Student: The target is a DNA-binding response regulator from Thermodesulfobacteriota, possibly just one domain of it: MIRIIIVDDHPIFRMGMKELLNQERDFSVCGLAEDIAGARIALAKHKPDVALVDISLSKENGLDLVKEIASHHKNIAVLVLSLHDESVWAERAIRAGAKGYVMKKQASASVITAVRNIMDGKIHLSPEIASILHDKLESGNN

The starting nanobody, numbered sequentially along its chain, is: QVQLQESGGGLVQAGGSLRLSCAASGSDTPFDYMGWYRQAPGKQREFVAISGLKDTFYAGSVKGRFTISRDNAKNTVYLQMNSLEPEDTAVYYCNVQQGDDRYWGQGTQVTVSA

Modelled complex:
């Protein structure tokens, strides 16, 4: 059972994503949060395998939550969901410790695959962005 | 006591359209969420679309072809289904949600012939 929390401050997106993910037999959305404080409570309470994090939280920088999870909850994979353009924001998210990036307008079509990829130890990005980041990481950061 | 009644199902040729309706009774206030699910023979029930009071969310397989809407005065949710395909054949279930409570309809059959 892959246990998932969703951190997003838009109610219909949280509920729609919960309904979509829960139709998978091996997925369980075990917690919802709308801000970083709620996310910390959900992380401690549920100890999920995956955190879906909107980096556009209305009063907070969601990348700070991504960094916190990557540093203090190393067994939790972070998938970033965002309204922001992947070409601008995906590198920042991956360097913060995320395992994937999905634009929210595409999430209903791709989030299930994204969760499966990151649980398999892969980085989930669009092919174009993945190629660009692979080149950067190989050339500069080992 | 919340009761749901779906209607509008039927047989249609591929490429056609249907409009489903689901009327909810037994609540004096609009529901937090109203939505549609479907179950094809031999498959698990799957999410189709959900509507809050002012916003909507769709499964990827129906986005762009199906439109959910609601009439809060009538406590009714609709699903306009366009460009129907044989793979859309299923029993369609209405679901409403108020707080932690969820209520399900009996379902209406939609059959799309090639």
């Amino acid at each position: 059972m892959i246990r998932i929390i969703i951190v997003d401050d838009h109610p219909i997106f949280r509920m729609g994503m919960k309904e979509l993910l829960n139709q998978e037999r091996d997925f369980s959305v075990c917690g919802l949060a709308e801000d970083i404080a709620g996310a910390r409570i959900a992380l401690a309470k549920h100890k999920p395998d995956v955190a879906l994090v909107d980096i556009s939280l209305s009063k907070e920088n969601g990348l700070d939550l991504v960094k916190e999870i990557a540093s203090h909850h190393k067994n939790i994979a972070v998938l970033v969901l965002s309204l922001h353009d992947e070409s601008v924001w995906a590198e920042r998210a991956i360097r913060a410790g995320a395992k994937g990036y999905v634009m929210k307008k595409q999430a209903s079509a791709s989030v299930i695959t994204a969760v499966r990829n990151i649980m398999d130890g892969k980085i989930h990005l669009s092919p174009e962005i993945a190629s660009i980041l692979h080149d950067k990481l190989e050339s500069g950061n080992n | 006591q919340v009761q749901l009644q779906e209607s509008g199902g039927g047989l249609v040729q591929a490429g056609g359209s249907l409009r489903l309706s689901c009327a909810a009774s037994g609540s004096d206030t609009p529901f937090d969420y109203m939505g549609w699910y479907r179950q094809a023979p031999g498959k698990q029930r799957e999410f189709v679309a959900i509507s809050g009071l002012k916003d909507t969310f769709y499964a990827g397989s129906v986005k762009g072809r199906f439109t959910i809407s609601r009439d809060n005065a009538k406590n009714t949710v609709y699903l306009q289904m366009n460009s129907l395909e044989p793979e859309d054949t299923a029993v369609y279930y209405c679901n409403v949600q108020q707080g932690d409570d969820r209520y399900w309809g009996q379902g209406t059959q939609v059959t799309v012939s090639a």

Tutor: All structures and outcomes here are computed predictions, not laboratory measurements.

Student: Would D28->G + P30->R + K54->E be a predicted gain or loss for binding?

Tutor: A loss. None of these binder residues, two in CDR1 and one in CDR2, steadily touches the target, yet the mutant has no reliable docked position. Loop shape or charge may matter, but the contacts don't explain it.

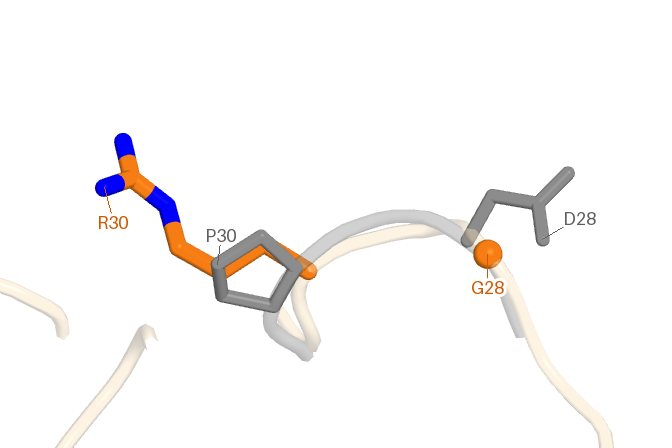
D28->G and P30->R, with no target residue near enough to draw; close-ups show old side chains gray, new ones orange and target residues blue. The close-ups each come from a single predicted structure, whose polar contacts are dashed; only those that persist from model to model count as bonds in the text.

Student: Is predicted binding preserved, improved or reduced following R102->Y?

Tutor: Greatly reduced. R102 in CDR3 forms a salt bridge with the target's E19, and with tyrosine the complex becomes uncertain. A neutral ring cannot replace that charge pairing, which probably accounts for the drop.

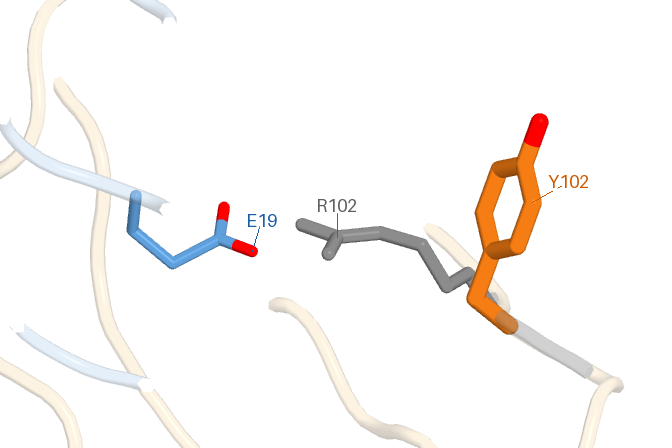
R102->Y laid onto the earlier pose, with target E19.

Student: Is the F57->W mutant expected to bind more strongly than the current lead?

Tutor: No, far more weakly. F57 in CDR2 nestles against the target's F13, G16, M17 and S108, while the tryptophan version finds no dependable placement. Glycine's missing side chain may leave a hollow that fits a phenyl ring but not the larger indole.

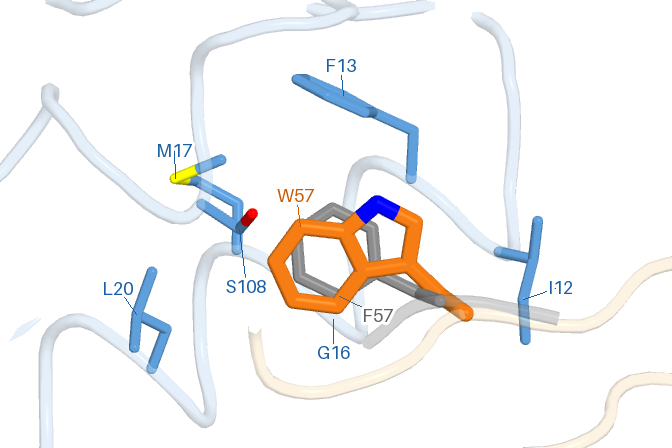
F57->W with target I12, F13, G16, M17, L20 and S108.

Student: Would D55->E make modelled binding weaker or stronger?

Tutor: Weaker, most likely. D55 in CDR2 rests against the target's I12, and the mutant cannot be docked with confidence. The charge is unchanged, so the extra length may be what suits this spot poorly.

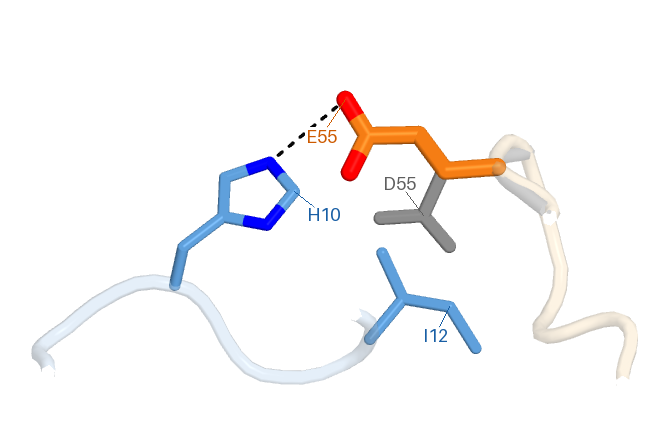
D55->E with target H10 and I12.

Student: Is Q97->F a gain or a loss in the predictions?

Tutor: A gain, and it becomes the current lead. Q97 in CDR3 only grazes the target's M15, and phenylalanine grazes both M15 and E19. The ring may cover their nonpolar portions better, though such light contacts make that tentative.

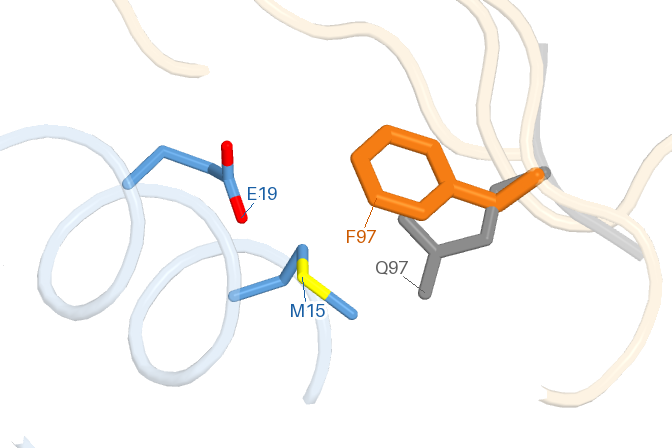
Q97->F with target M15 and E19.

Student: Does T56->E preserve, improve or reduce predicted binding?

Tutor: It preserves it, and the lead stays. Threonine and glutamate at this CDR2 position both just brush the target's I12, so the added charge seems to matter little.

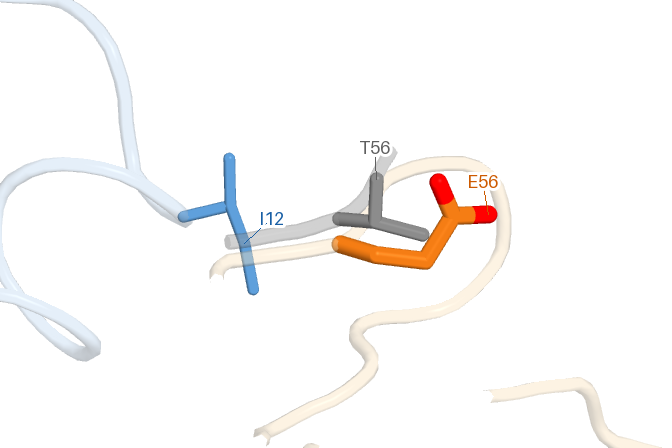
T56->E with target I12.

Student: Does Y33->W give a stronger predicted binder than the current lead?

Tutor: No, a much weaker one. Y33 in CDR1 lies against the target's I12 and M15, and tryptophan leaves the binder without a convincing pose. These hydrophobic neighbours should welcome a ring, but perhaps not one so wide.

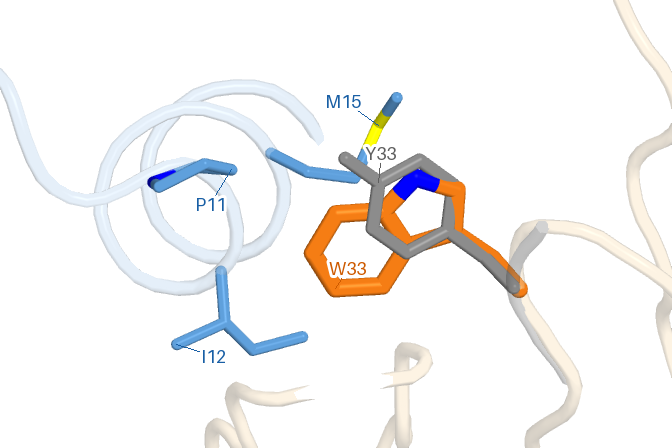
Y33->W laid onto the earlier pose, with target P11, I12 and M15.

Student: Should we expect T56->M to bind more weakly or more strongly?

Tutor: Probably neither; it is roughly equal, so threonine stays. Methionine also only skims the target's I12. With acidic and hydrophobic replacements both tolerated, this side chain appears peripheral.

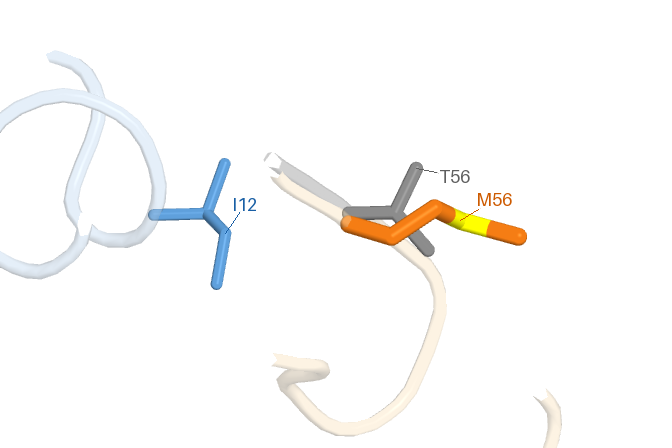
T56->M with target I12.

Student: Would A59->N be a computed gain or loss?

Tutor: A gain, and it joins Q97->F in the current lead. A59 in CDR2 has only a glancing contact with the target's S108, whereas asparagine settles against L20. Its longer side chain plausibly reaches surface that alanine cannot.

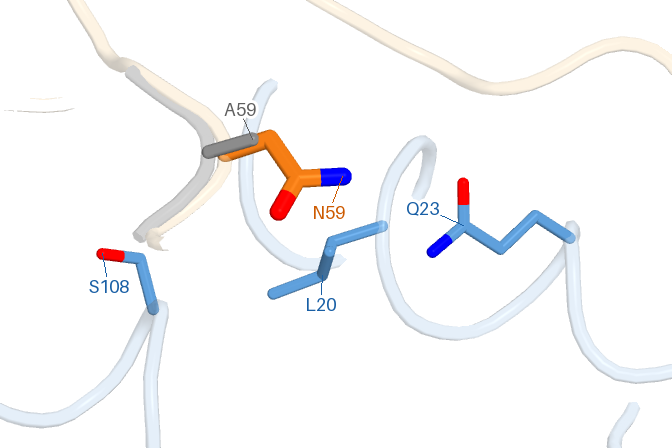
A59->N with target L20, Q23 and S108.

Student: What happens to predicted binding following Y33->L + T56->R + F57->Y?

Tutor: It is sharply reduced, and no trustworthy complex emerges. Leucine removes the ring beside the target's I12 and M15, and tyrosine brings a hydroxyl to the largely nonpolar site around F13, G16, M17 and L20. Either seems a likelier cause than arginine at the peripheral position 56, but none is isolated.

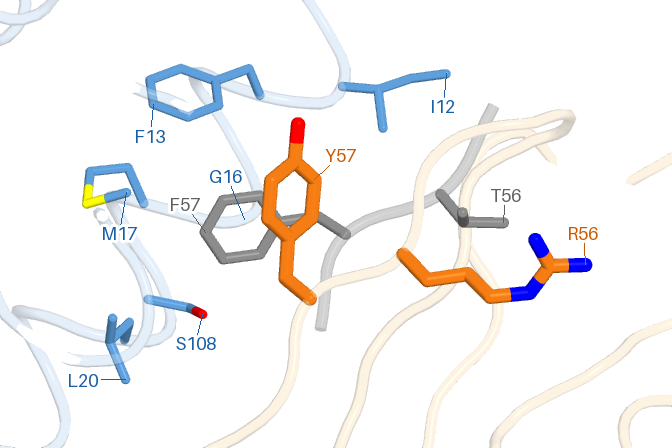
F57->Y and T56->R with target I12, F13, G16, M17, L20 and S108.

Student: Is the P30->E mutant modelled as stronger than the current lead?

Tutor: No, weaker. Neither residue makes lasting contact with the target, so the interface offers no explanation. Proline may help hold CDR1 in shape, which would also fit the earlier loss that included P30->R.

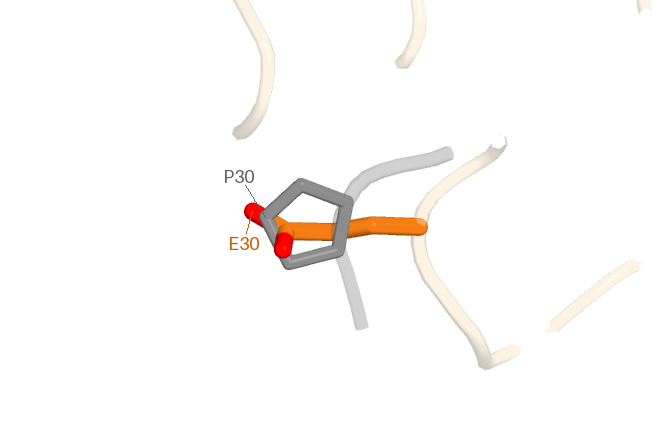
P30->E, with no target residue near enough to draw.

Student: Would G52->R + T56->K + D100->E weaken or strengthen predicted binding?

Tutor: Probably neither, and the lead is unchanged. G52 in CDR2 grazes the target's I12, while arginine leans on P11. Lysine brushes I12 as threonine does, and position 100 in CDR3 has no steady contact either way. The new P11 contact brings no net benefit in this combination.

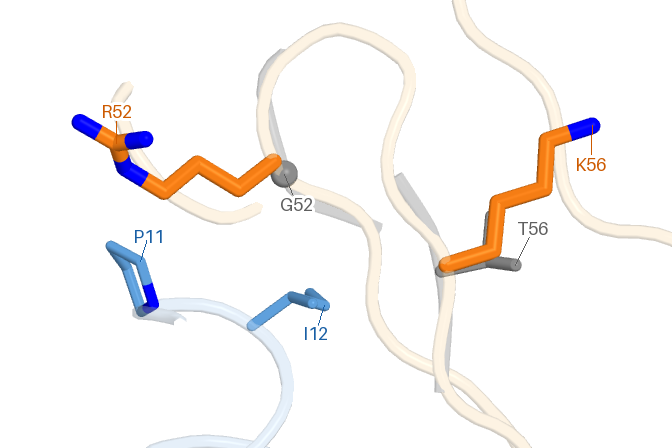
G52->R and T56->K with target P11 and I12.

Student: Is D28->G + G52->Y + N59->A an expected gain or loss?

Tutor: A large loss, with no credible docking. Restoring alanine gives up asparagine's contact with the target's L20, tyrosine puts a rigid ring near I12, and glycine may loosen CDR1 away from the interface. Their shares cannot be separated.

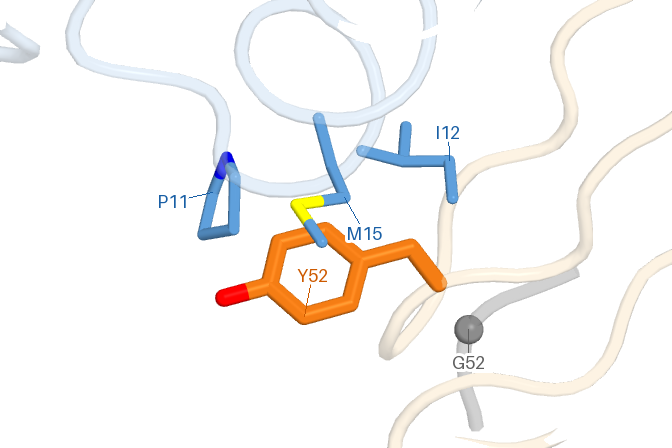
G52->Y laid onto the earlier pose, with target P11, I12 and M15.

Student: Is modelled binding preserved, improved or reduced by S51->P?

Tutor: Heavily reduced. S51 makes only slight contact with the target's I12, yet the mutant's placement is uncertain. Proline restricts the backbone and removes an amide hydrogen, so it may distort CDR2, which carries several contacts.

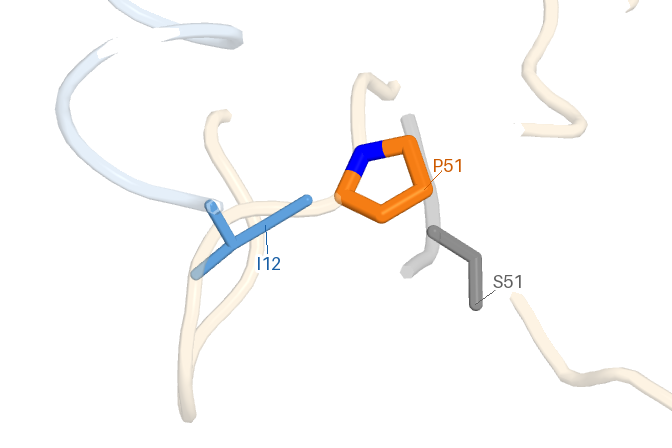
S51->P laid onto the earlier pose, with target I12.

Student: Is D55->M predicted to outdo the current lead?

Tutor: No, it is far weaker. Methionine might seem a natural partner for the target's I12, which aspartate lies against, but the mutant has no well-defined pose. Since glutamate also loses, aspartate's short side chain may be important, perhaps along with its charge.

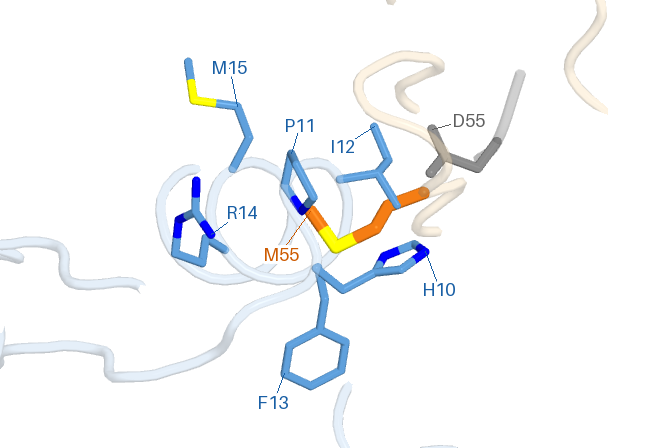
D55->M laid onto the earlier pose, with target H10, P11, I12, F13, R14 and M15.

Student: Would F31->N + Y33->F + G52->R be weaker or stronger in the predictions?

Tutor: Stronger, most likely, and it becomes the current lead. F33 keeps tyrosine's contacts with the target's I12 and M15 and adds P11. R52 lightly touches P11 and I12, while position 31 in CDR1 has no steady contact before or after. The binder's F47 also gains packing against target Q23, and its I50 against target M15. Dropping the hydroxyl may let the ring sit closer to a nonpolar patch, but no single edit can take the credit.

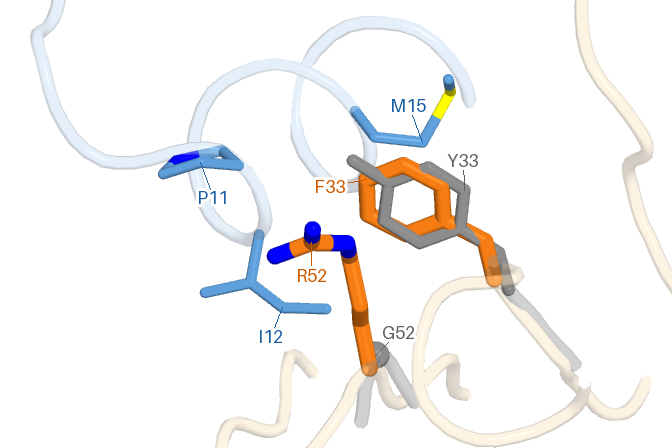
Y33->F and G52->R with target P11, I12 and M15.

Student: Which design is best overall?

Tutor: That one, carrying F31->N + Y33->F + G52->R + A59->N + Q97->F. It has a confidently modelled interface and is predicted to bind far better than the start. Its sequence is: QVQLQESGGGLVQAGGSLRLSCAASGSDTPNDFMGWYRQAPGKQREFVAISRLKDTFYNGSVKGRFTISRDNAKNTVYLQMNSLEPEDTAVYYCNVFQGDDRYWGQGTQVTVSA

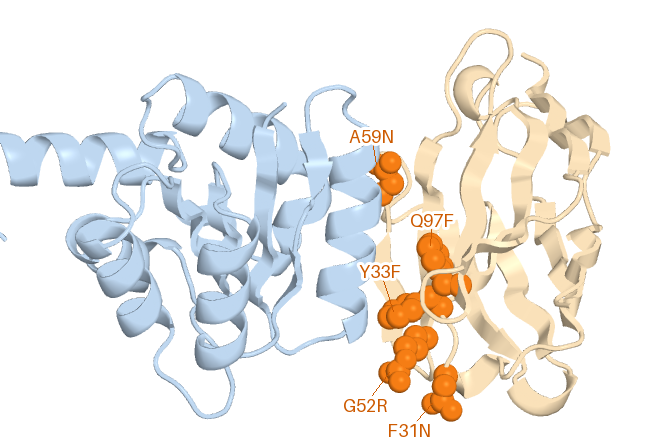
The final complex, with the target pale blue, the binder pale orange and side chains that differ from the start as orange spheres.

Student: What does this target want from a binder?

Tutor: The predictions favor closely fitted hydrophobic side chains on its helical surface. The binder's F33 covers target P11, I12 and M15, supported by I50 on the latter two. Phenylalanine at 57 fits target F13, G16, M17 and S108, and a short aspartate is preferred at 55, beside target I12.

The target's E19 gathers several binder partners: a salt bridge from R102, a hydrogen bond from framework Y37, and packing from F97 and framework F47. F47 also meets target L20 and Q23, hydrogen bonding to Q23 through backbone. Further hydrogen bonds, likewise involving backbone, join binder Y58 to target S108 and binder K63 to target K105. Those framework residues, I50 and Y58 are never varied, so their importance is inferred from contacts. Asparagine is favored over alanine at 59, although its L20 contact is not among the final design's main ones.

Binder position 56 tolerates varied chemistry. The predictions argue against tryptophan at 33 or 57, longer side chains at 55, proline at 51, replacing P30, and giving up the arginine that pairs with the target's E19.